Reading a Minibinder Interface with an MmcQ/YjbR Family Protein

The target is a bacterial MmcQ/YjbR family DNA-binding protein: MSLHTRAGFTDFVTGLPGVTVHEQWESLVAKVGGKAFALLGDGSWQVVFKVPEETFEILTTQEGVVQAAYFAKRQWVSVERGALDDEALKAYVARSHRTIAGKLTRKIQAELGLEAYLAEASGRTA

The starting minibinder is: MTKRELREVVLAYLEEYMRARDAAGPGDLEELRALKRGIVESLRRNVREVFGDSEAGEPFRRGLEEMLESDDVVAWHLHFMAKLLKYLL

Modelled complex:
């Protein structure tokens, strides 16, 4: 199911550990440990997520991918439907989740059951 | 202070923060954080004056705490607060 739908977005992000989804106005905001890592916009159902700055520079060269309004400069992108394929989009959203989850305190990571997940993600390159 | 006046203050802070964020280079993060803290401190007092401890004020109080916990969503919360205040007018 496409991430550019309320059902598809919710289904995917709630499959990630420690995630809650919140409706703010008509947008869906995905949070881990109370911190936003992705959003589904209310107008054109754009998908917003955090990226490393070098990834930001690469992705924003593509039509339909721009700086996310009101989010940290050069760290968040907004992706219109059709700009990225669904599997790439899921991978970027999952990476955003890991980045935000990794910045939570160790206490919160433990409370949310994130420790093994985060250790596995960092160990994949070893 | 009225809800309308509070919305004007929030919009002014949003403009100021966006200008600072857009002008910021790699070394300006500490200055941007100081601006954020000043905005949050000021808005805490204003939100308390307008809403007290009422449930109508809870989204504002929560948003202010989330701004302190994340540098990424400061302008987002200010924008949302302005939208919510417009709705309550």
């Amino acid at each position: 199911m496409s991430l550019h739908t309320r059902a598809g977005f919710t289904d995917f992000v709630t499959g990630l550990p420690g995630v809650t989804v919140h409706e703010q106005w008509e947008s869906l905001v995905a949070k881990v440990g109370g911190k936003a890592f992705a959003l589904l916009g209310d107008g054109s159902w754009q998908v917003v997520f955090k990226v490393p700055e070098e990834t930001f520079e690469i992705l924003t060269t593509q039509e339909g991918v721009v700086q996310a309004a009101y989010f940290a400069k050069r760290q968040w992108v907004s992706v219109e439907r059709g700009a990225l394929d669904d599997e790439a989009l899921k991978a970027y959203v999952a990476r955003s989740h890991r980045t935000i989850a990794g910045k939570l305190t160790r206490k919160i990571q433990a409370e949310l059951g994130l420790e093994a997940y985060l250790a596995e993600a960092s160990g994949r390159t070893a | 202070m009225t809800k309308r006046e509070l919305r004007e203050v929030v919009l002014a802070y949003l403009e100021e923060y966006m200008r600072a964020r857009d002008a910021a280079g790699p070394g300006d993060l500490e200055e941007l954080r100081a601006l954020k803290r000043g905005i949050v401190e000021s808005l805490r007092r204003n939100v308390r004056e307008v809403f007290g401890d009422s449930e109508a004020g809870e989204p504002f109080r929560r948003g202010l705490e989330e701004m302190l916990e994340s540098d990424d969503v400061v302008a987002w919360h200010l924008h949302f607060m302005a939208k919510l205040l417009k709705y309550l007018l």

All structures and binding outcomes described here are computed predictions, and none has been measured.

Problem: Glu66 sits in the binder's third helix. What does Glu66Ile do to the starting design, the first parent?

Solution: The candidate is far less likely to bind, by the model. Glu66 forms a salt bridge with target Lys31, which isoleucine cannot make. The mutant cannot be placed reliably on the target, so blaming the lost charge is an inference.

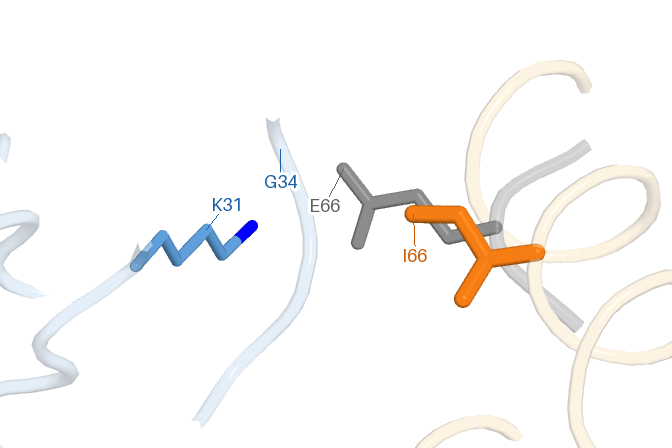
Glu66Ile near target Lys31 and Gly34, with the old side chain gray, the new one orange and target residues blue. In every panel, a dashed line is a polar contact in that particular model; the text follows the consensus of the predictions, so the two can differ.

Problem: How does Asp72Leu, in the binder's fourth helix, fare?

Solution: It is predicted to destabilize the complex greatly. Aspartate pairs with target Lys50, and both packs against and hydrogen-bonds to target Ala72 and Trp76. Leucine, which has no polar tip, keeps only the packing against that tryptophan, suggesting that bulk alone is insufficient here.

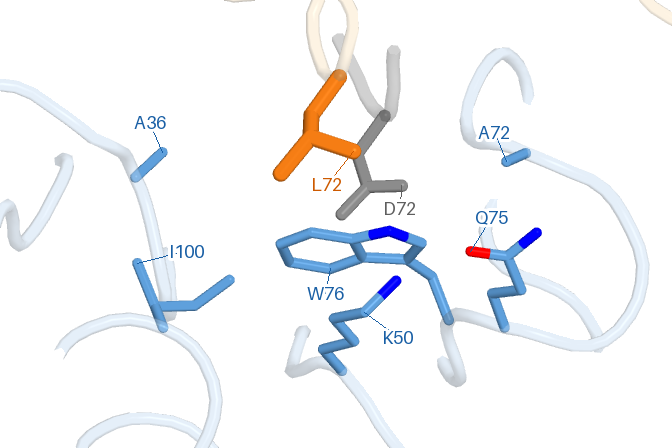
Asp72Leu among target residues including Lys50, Ala72 and Trp76.

Problem: What follows from Asp22Glu + His79Asn, in the binder's first and fourth helices?

Solution: The pair is computed to be unfavorable. Binder position 22 keeps its backbone hydrogen bond to target Lys73, and position 79 still rests against target Tyr70. The contacts do not explain the decline, and neither mutation can be singled out.

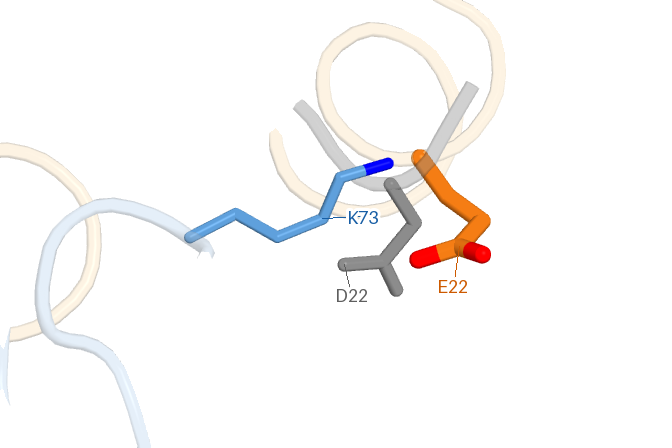
Asp22Glu beside target Lys73.

Problem: Arg62Glu reverses a charge in the binder's third helix. Does it matter?

Solution: By the model, this candidate is less likely to bind. Neither side chain touches the target consistently, so direct contacts offer no explanation. A longer-range electrostatic effect is one possibility.

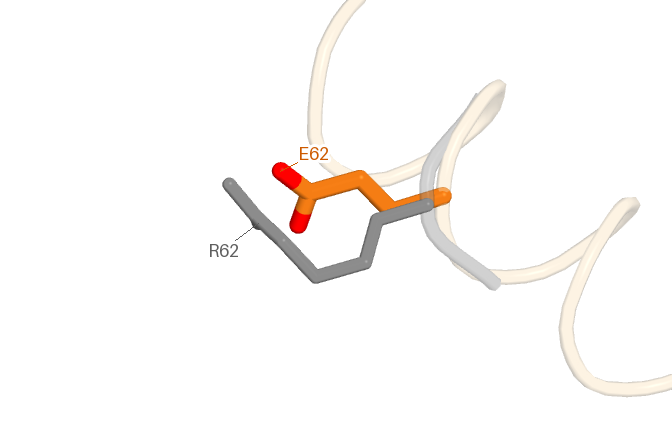
Arg62Glu, with no target residue close enough to draw.

Problem: What is the effect of Asp72Asn + Tyr87Phe, both in the binder's fourth helix?

Solution: The combination is computed to be strongly unfavorable, and no trustworthy arrangement of the complex emerges. Asparagine lacks the charge that pairs with target Lys50, while phenylalanine removes a hydroxyl from a ring lying against target Trp25. A need for charge at binder position 72 would also fit Asp72Leu, but this pair does not isolate it.

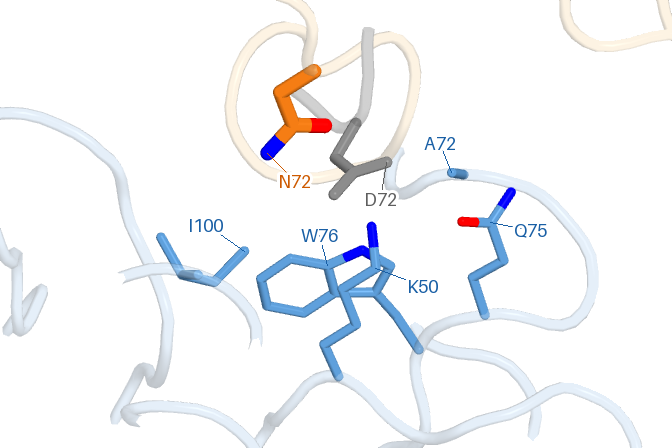
Asp72Asn laid onto the parent's pose, near target Lys50, Ala72 and Trp76.

Problem: Glu66Asp shortens an acidic side chain in the binder's third helix. What happens?

Solution: The mutation is predicted to stabilize the complex greatly, and this candidate becomes the parent. The salt bridge to target Lys31 survives. Binder Asp22 trades its backbone hydrogen bond for a salt bridge and packing with target Lys73, and binder Pro59 reaches target Trp25, although binder Phe80 and Lys83 give up some packing. The shorter acid may let the binder settle differently while staying paired.

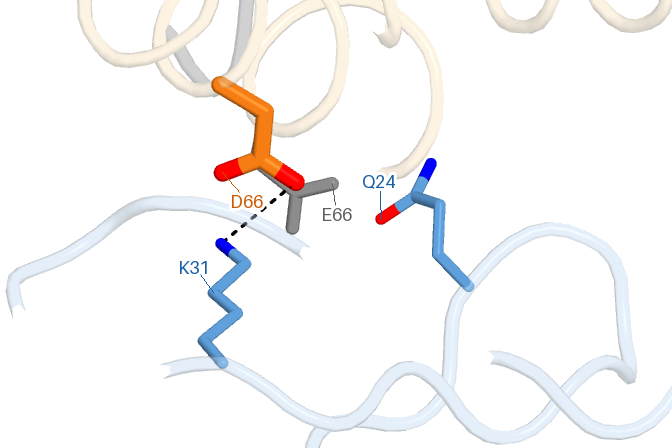
Glu66Asp near target Gln24 and Lys31, with the old binder laid onto the new pose.

Problem: At the same binder position, how does Asp66Thr compare?

Solution: Binding becomes much less likely, by the model. Threonine only grazes target Gln24 and Lys31, and the salt bridge disappears. Together with the isoleucine result, this suggests that the site needs a negative charge, for which a hydroxyl is no substitute.

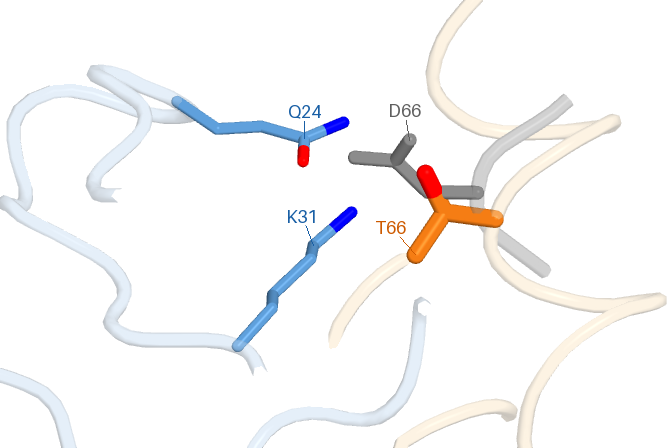
Asp66Thr beside target Gln24 and Lys31.

Problem: What does Arg21Val do in the binder's first helix?

Solution: It is computed to be highly unfavorable. Arginine hydrogen-bonds to the backbone of target Tyr70 and lies against target Ala72, whereas valine merely brushes target Lys73. Valine probably lacks both the reach and the hydrogen-bond donors to hold this target loop.

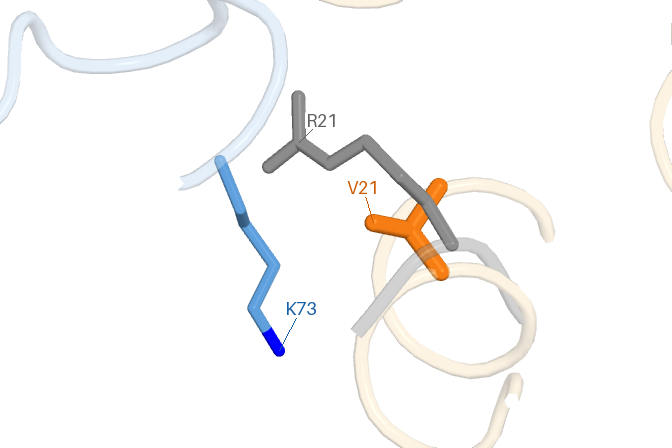
Arg21Val near target Lys73, with the old binder laid onto the new pose.

Problem: How does the binder's fourth helix take Met81Arg + Leu84Ile?

Solution: A large destabilization of the complex is predicted. Both original side chains lean on target Trp25, but the mutant's placement is too uncertain to read new contacts. A charge or a branched side chain might disturb that packing, and their effects cannot be separated here.

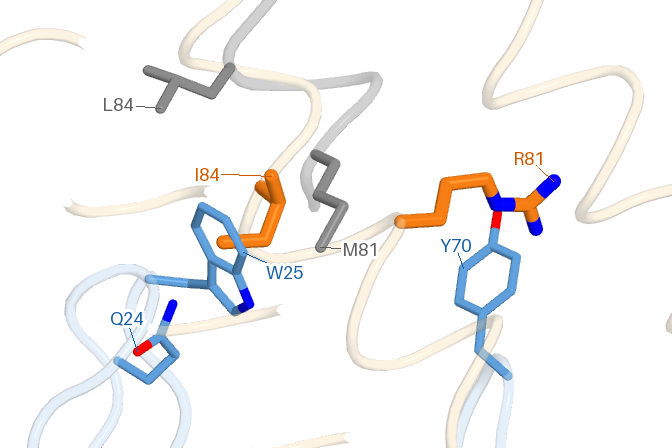
Met81Arg + Leu84Ile laid onto the parent's pose, with target Gln24, Trp25 and Tyr70.

Problem: Back in the binder's first helix, what comes of Arg21Ile?

Solution: The candidate is far less likely to bind, by the model. Isoleucine makes only glancing contact with target Phe71 and Ala72, and the hydrogen bond to the backbone of target Tyr70 is gone. Being a carbon larger than valine apparently does not replace arginine's polar end.

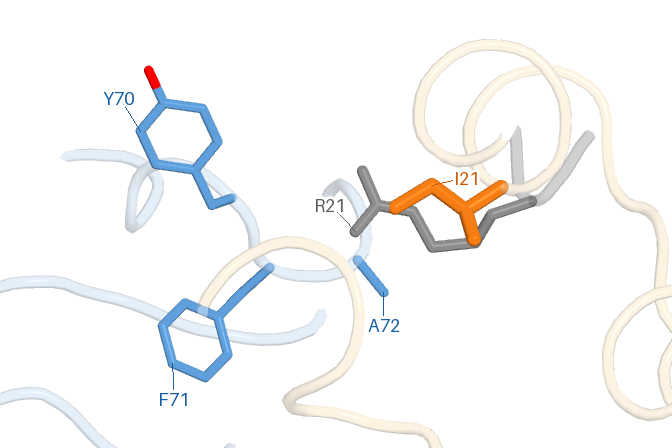
Arg21Ile beside target Tyr70, Phe71 and Ala72.

Problem: Near the end of the binder's fourth helix, what does Tyr87Arg bring?

Solution: The mutation is computed to be favorable and is carried forward. Tyr87 has no lasting target contact in the parent, while arginine just reaches target Glu26. Binder Asp66 gains a hydrogen bond to target Gln24 as binder Arg62 and His77 stop packing there. Attraction to the acidic glutamate may help, although no salt bridge is seen.

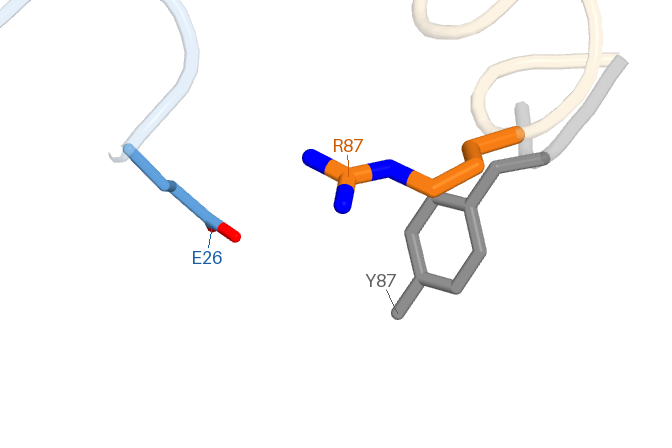
Tyr87Arg near target Glu26.

Problem: What about Arg21Met + Trp76Ile, in the binder's first and fourth helices?

Solution: Together they are predicted to destabilize the complex severely. Binder Trp76 spreads across target Gln24, Trp25, Ser27, Val29, Leu39 and Phe71. Isoleucine contacts target Trp25, Tyr70 and Phe71 but no longer covers the strand residues. Methionine touches target Lys73 without arginine's hydrogen bonds to the loop backbone. Either loss could be responsible.

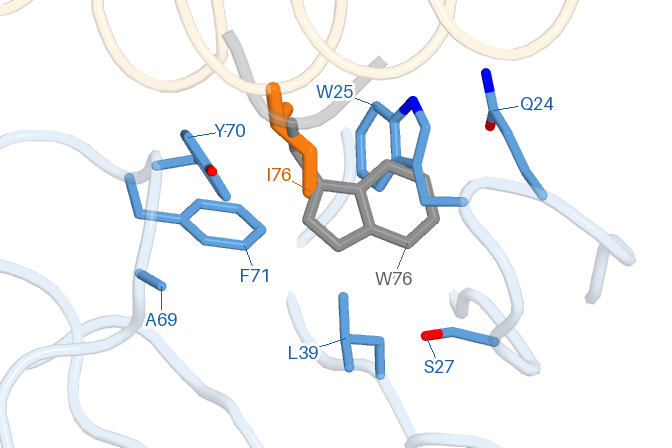
Trp76Ile among target residues including Trp25, Leu39, Tyr70 and Phe71.

Problem: Ser70Asn lies in the binder loop before the fourth helix. What changes?

Solution: The candidate is about as likely to bind as the parent, by the model, and serine stays. Both residues only skim target Lys35 and Ala36, so this light contact seems to accept either small polar side chain.

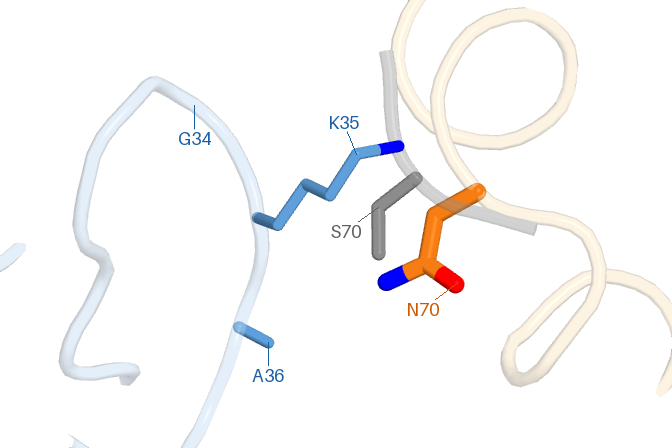
Ser70Asn beside target Gly34, Lys35 and Ala36.

Problem: How does Met81Val, in the binder's fourth helix, turn out?

Solution: It is computed to be very unfavorable. Valine, like methionine, touches target Trp25, so that contact alone does not explain the result. However, binder Pro59 leaves target Trp25 and binder Trp76 leaves target Gln24, hinting that the long, flexible methionine supports the surrounding fit.

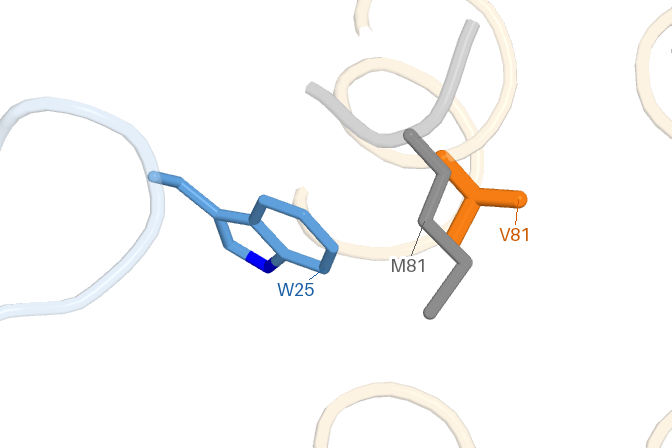
Met81Val beside target Trp25.

Problem: What results from Leu14Phe + Arg21Leu, both in the binder's first helix?

Solution: By the model, the pair makes binding far less likely. Phenylalanine preserves the packing against target Tyr70, but the new Leu21 makes no consistent contact, forfeiting hydrogen bonds to the backbone of target Tyr70 and Phe71. This matches the other Arg21 replacements, though Leu14Phe may contribute.

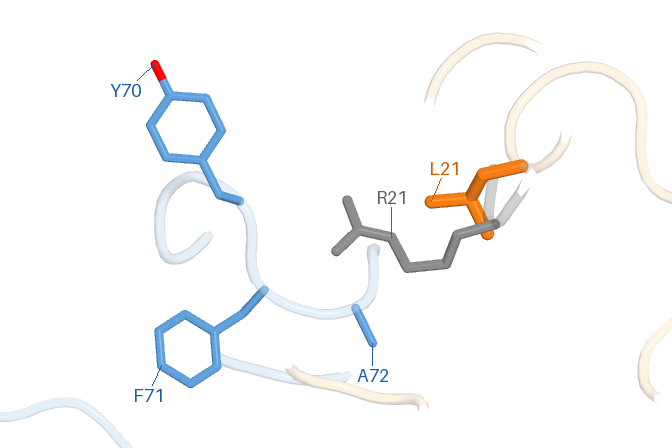
Arg21Leu near target Tyr70, Phe71 and Ala72.

Problem: Where does Arg62Ala + His77Tyr, in the binder's third and fourth helices, lead?

Solution: The model predicts a greatly destabilized complex. Alanine loses arginine's faint contact with target Glu23 and Gln24. Tyrosine exchanges histidine's hydrogen bond to target Trp25 for bonding and packing with target Gln24, while binder Trp76 loses contact with target Gln24 and Ser27. The larger ring may displace its neighbor, but the mutations are not tested separately.

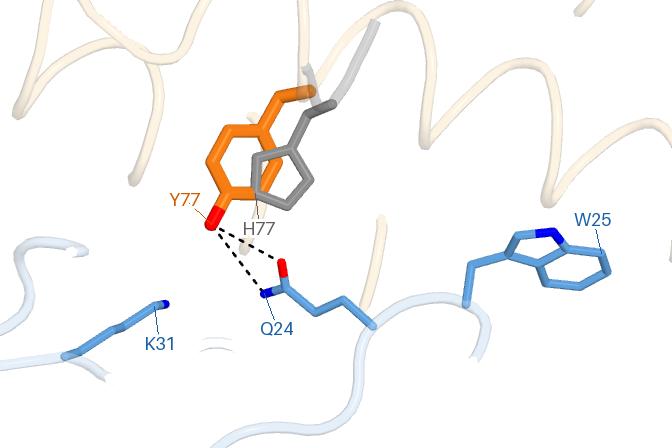
His77Tyr with target Gln24, Trp25 and Lys31.

Problem: Phe80Lys + Leu84Arg puts positive charges at hydrophobic positions in the binder's fourth helix. What is the result?

Solution: The pair is predicted to stabilize the complex and joins the parent. Both new side chains still lie against target Trp25, while binder Lys80 adds a salt bridge to target Asp42 and binder Arg84 adds one to target Glu26. Binder Glu69 also pairs with target Lys31. Long hydrocarbon stems with charged tips plausibly suit an aromatic ring flanked by acids.

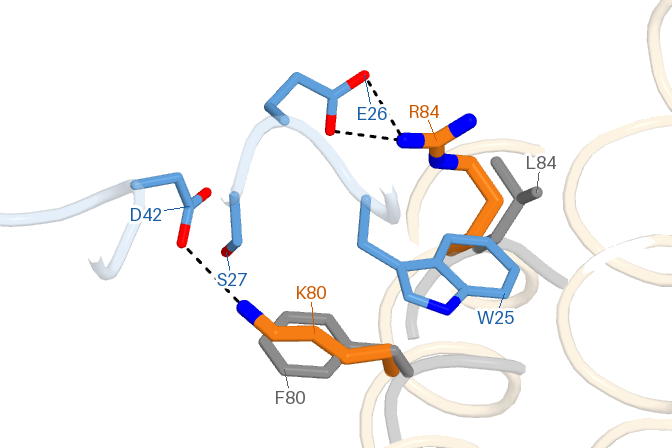
Phe80Lys + Leu84Arg with target Trp25, Glu26, Ser27 and Asp42.

Problem: In the same binder helix, what does Arg84Asn do?

Solution: It is computed to be roughly neutral, and the parent keeps arginine. Asparagine maintains contact with target Trp25 but drops the salt bridge to target Glu26, which therefore appears dispensable. A visible charge pair need not contribute much.

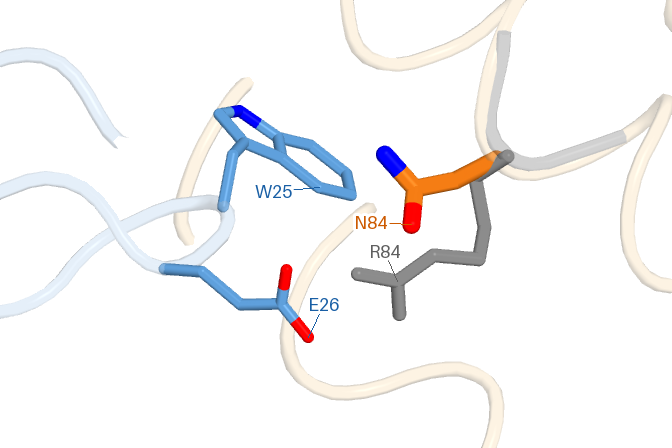
Arg84Asn beside target Trp25 and Glu26.

The best design carries Glu66Asp + Phe80Lys + Leu84Arg + Tyr87Arg. By the model, it is far more likely to bind than the start, and its interface is predicted with confidence. Its sequence is: MTKRELREVVLAYLEEYMRARDAAGPGDLEELRALKRGIVESLRRNVREVFGDSEAGEPFRRGLEDMLESDDVVAWHLHKMAKRLKRLL

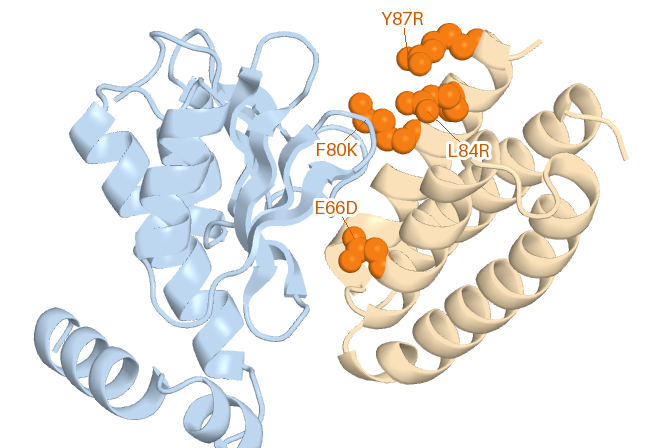
The whole final complex, with the target pale blue, the binder pale orange and side chains that differ from the start as orange spheres.

The predictions favor a binder that combines packing around the target's aromatic residues with well-placed charges. Binder Leu14, Met18, Ala75 and His79 surround target Tyr70, binder Trp76 spans the surface from target Trp25 to Phe71, and binder Met81 rests against target Trp25. Binder position 66 calls for an acid facing target Lys31, preferably aspartate, and position 21 for arginine to hydrogen-bond with the backbone of target Tyr70 and Phe71. Aspartate is favored at binder position 72, although it is varied only in the starting design and its salt bridge is absent from the final one.

Near target Trp25, Glu26 and Asp42, the predictions favor long, positively charged side chains at binder positions 80 and 84, introduced together, and at 87, with asparagine serving about equally at 84. They weigh against neutral residues at binder positions 66 and 72, hydrophobic replacements for Arg21, valine at 81 and glutamate at 62. Binder Trp76, His77 and His79 are prudent to keep, though the evidence for each comes only from paired mutations.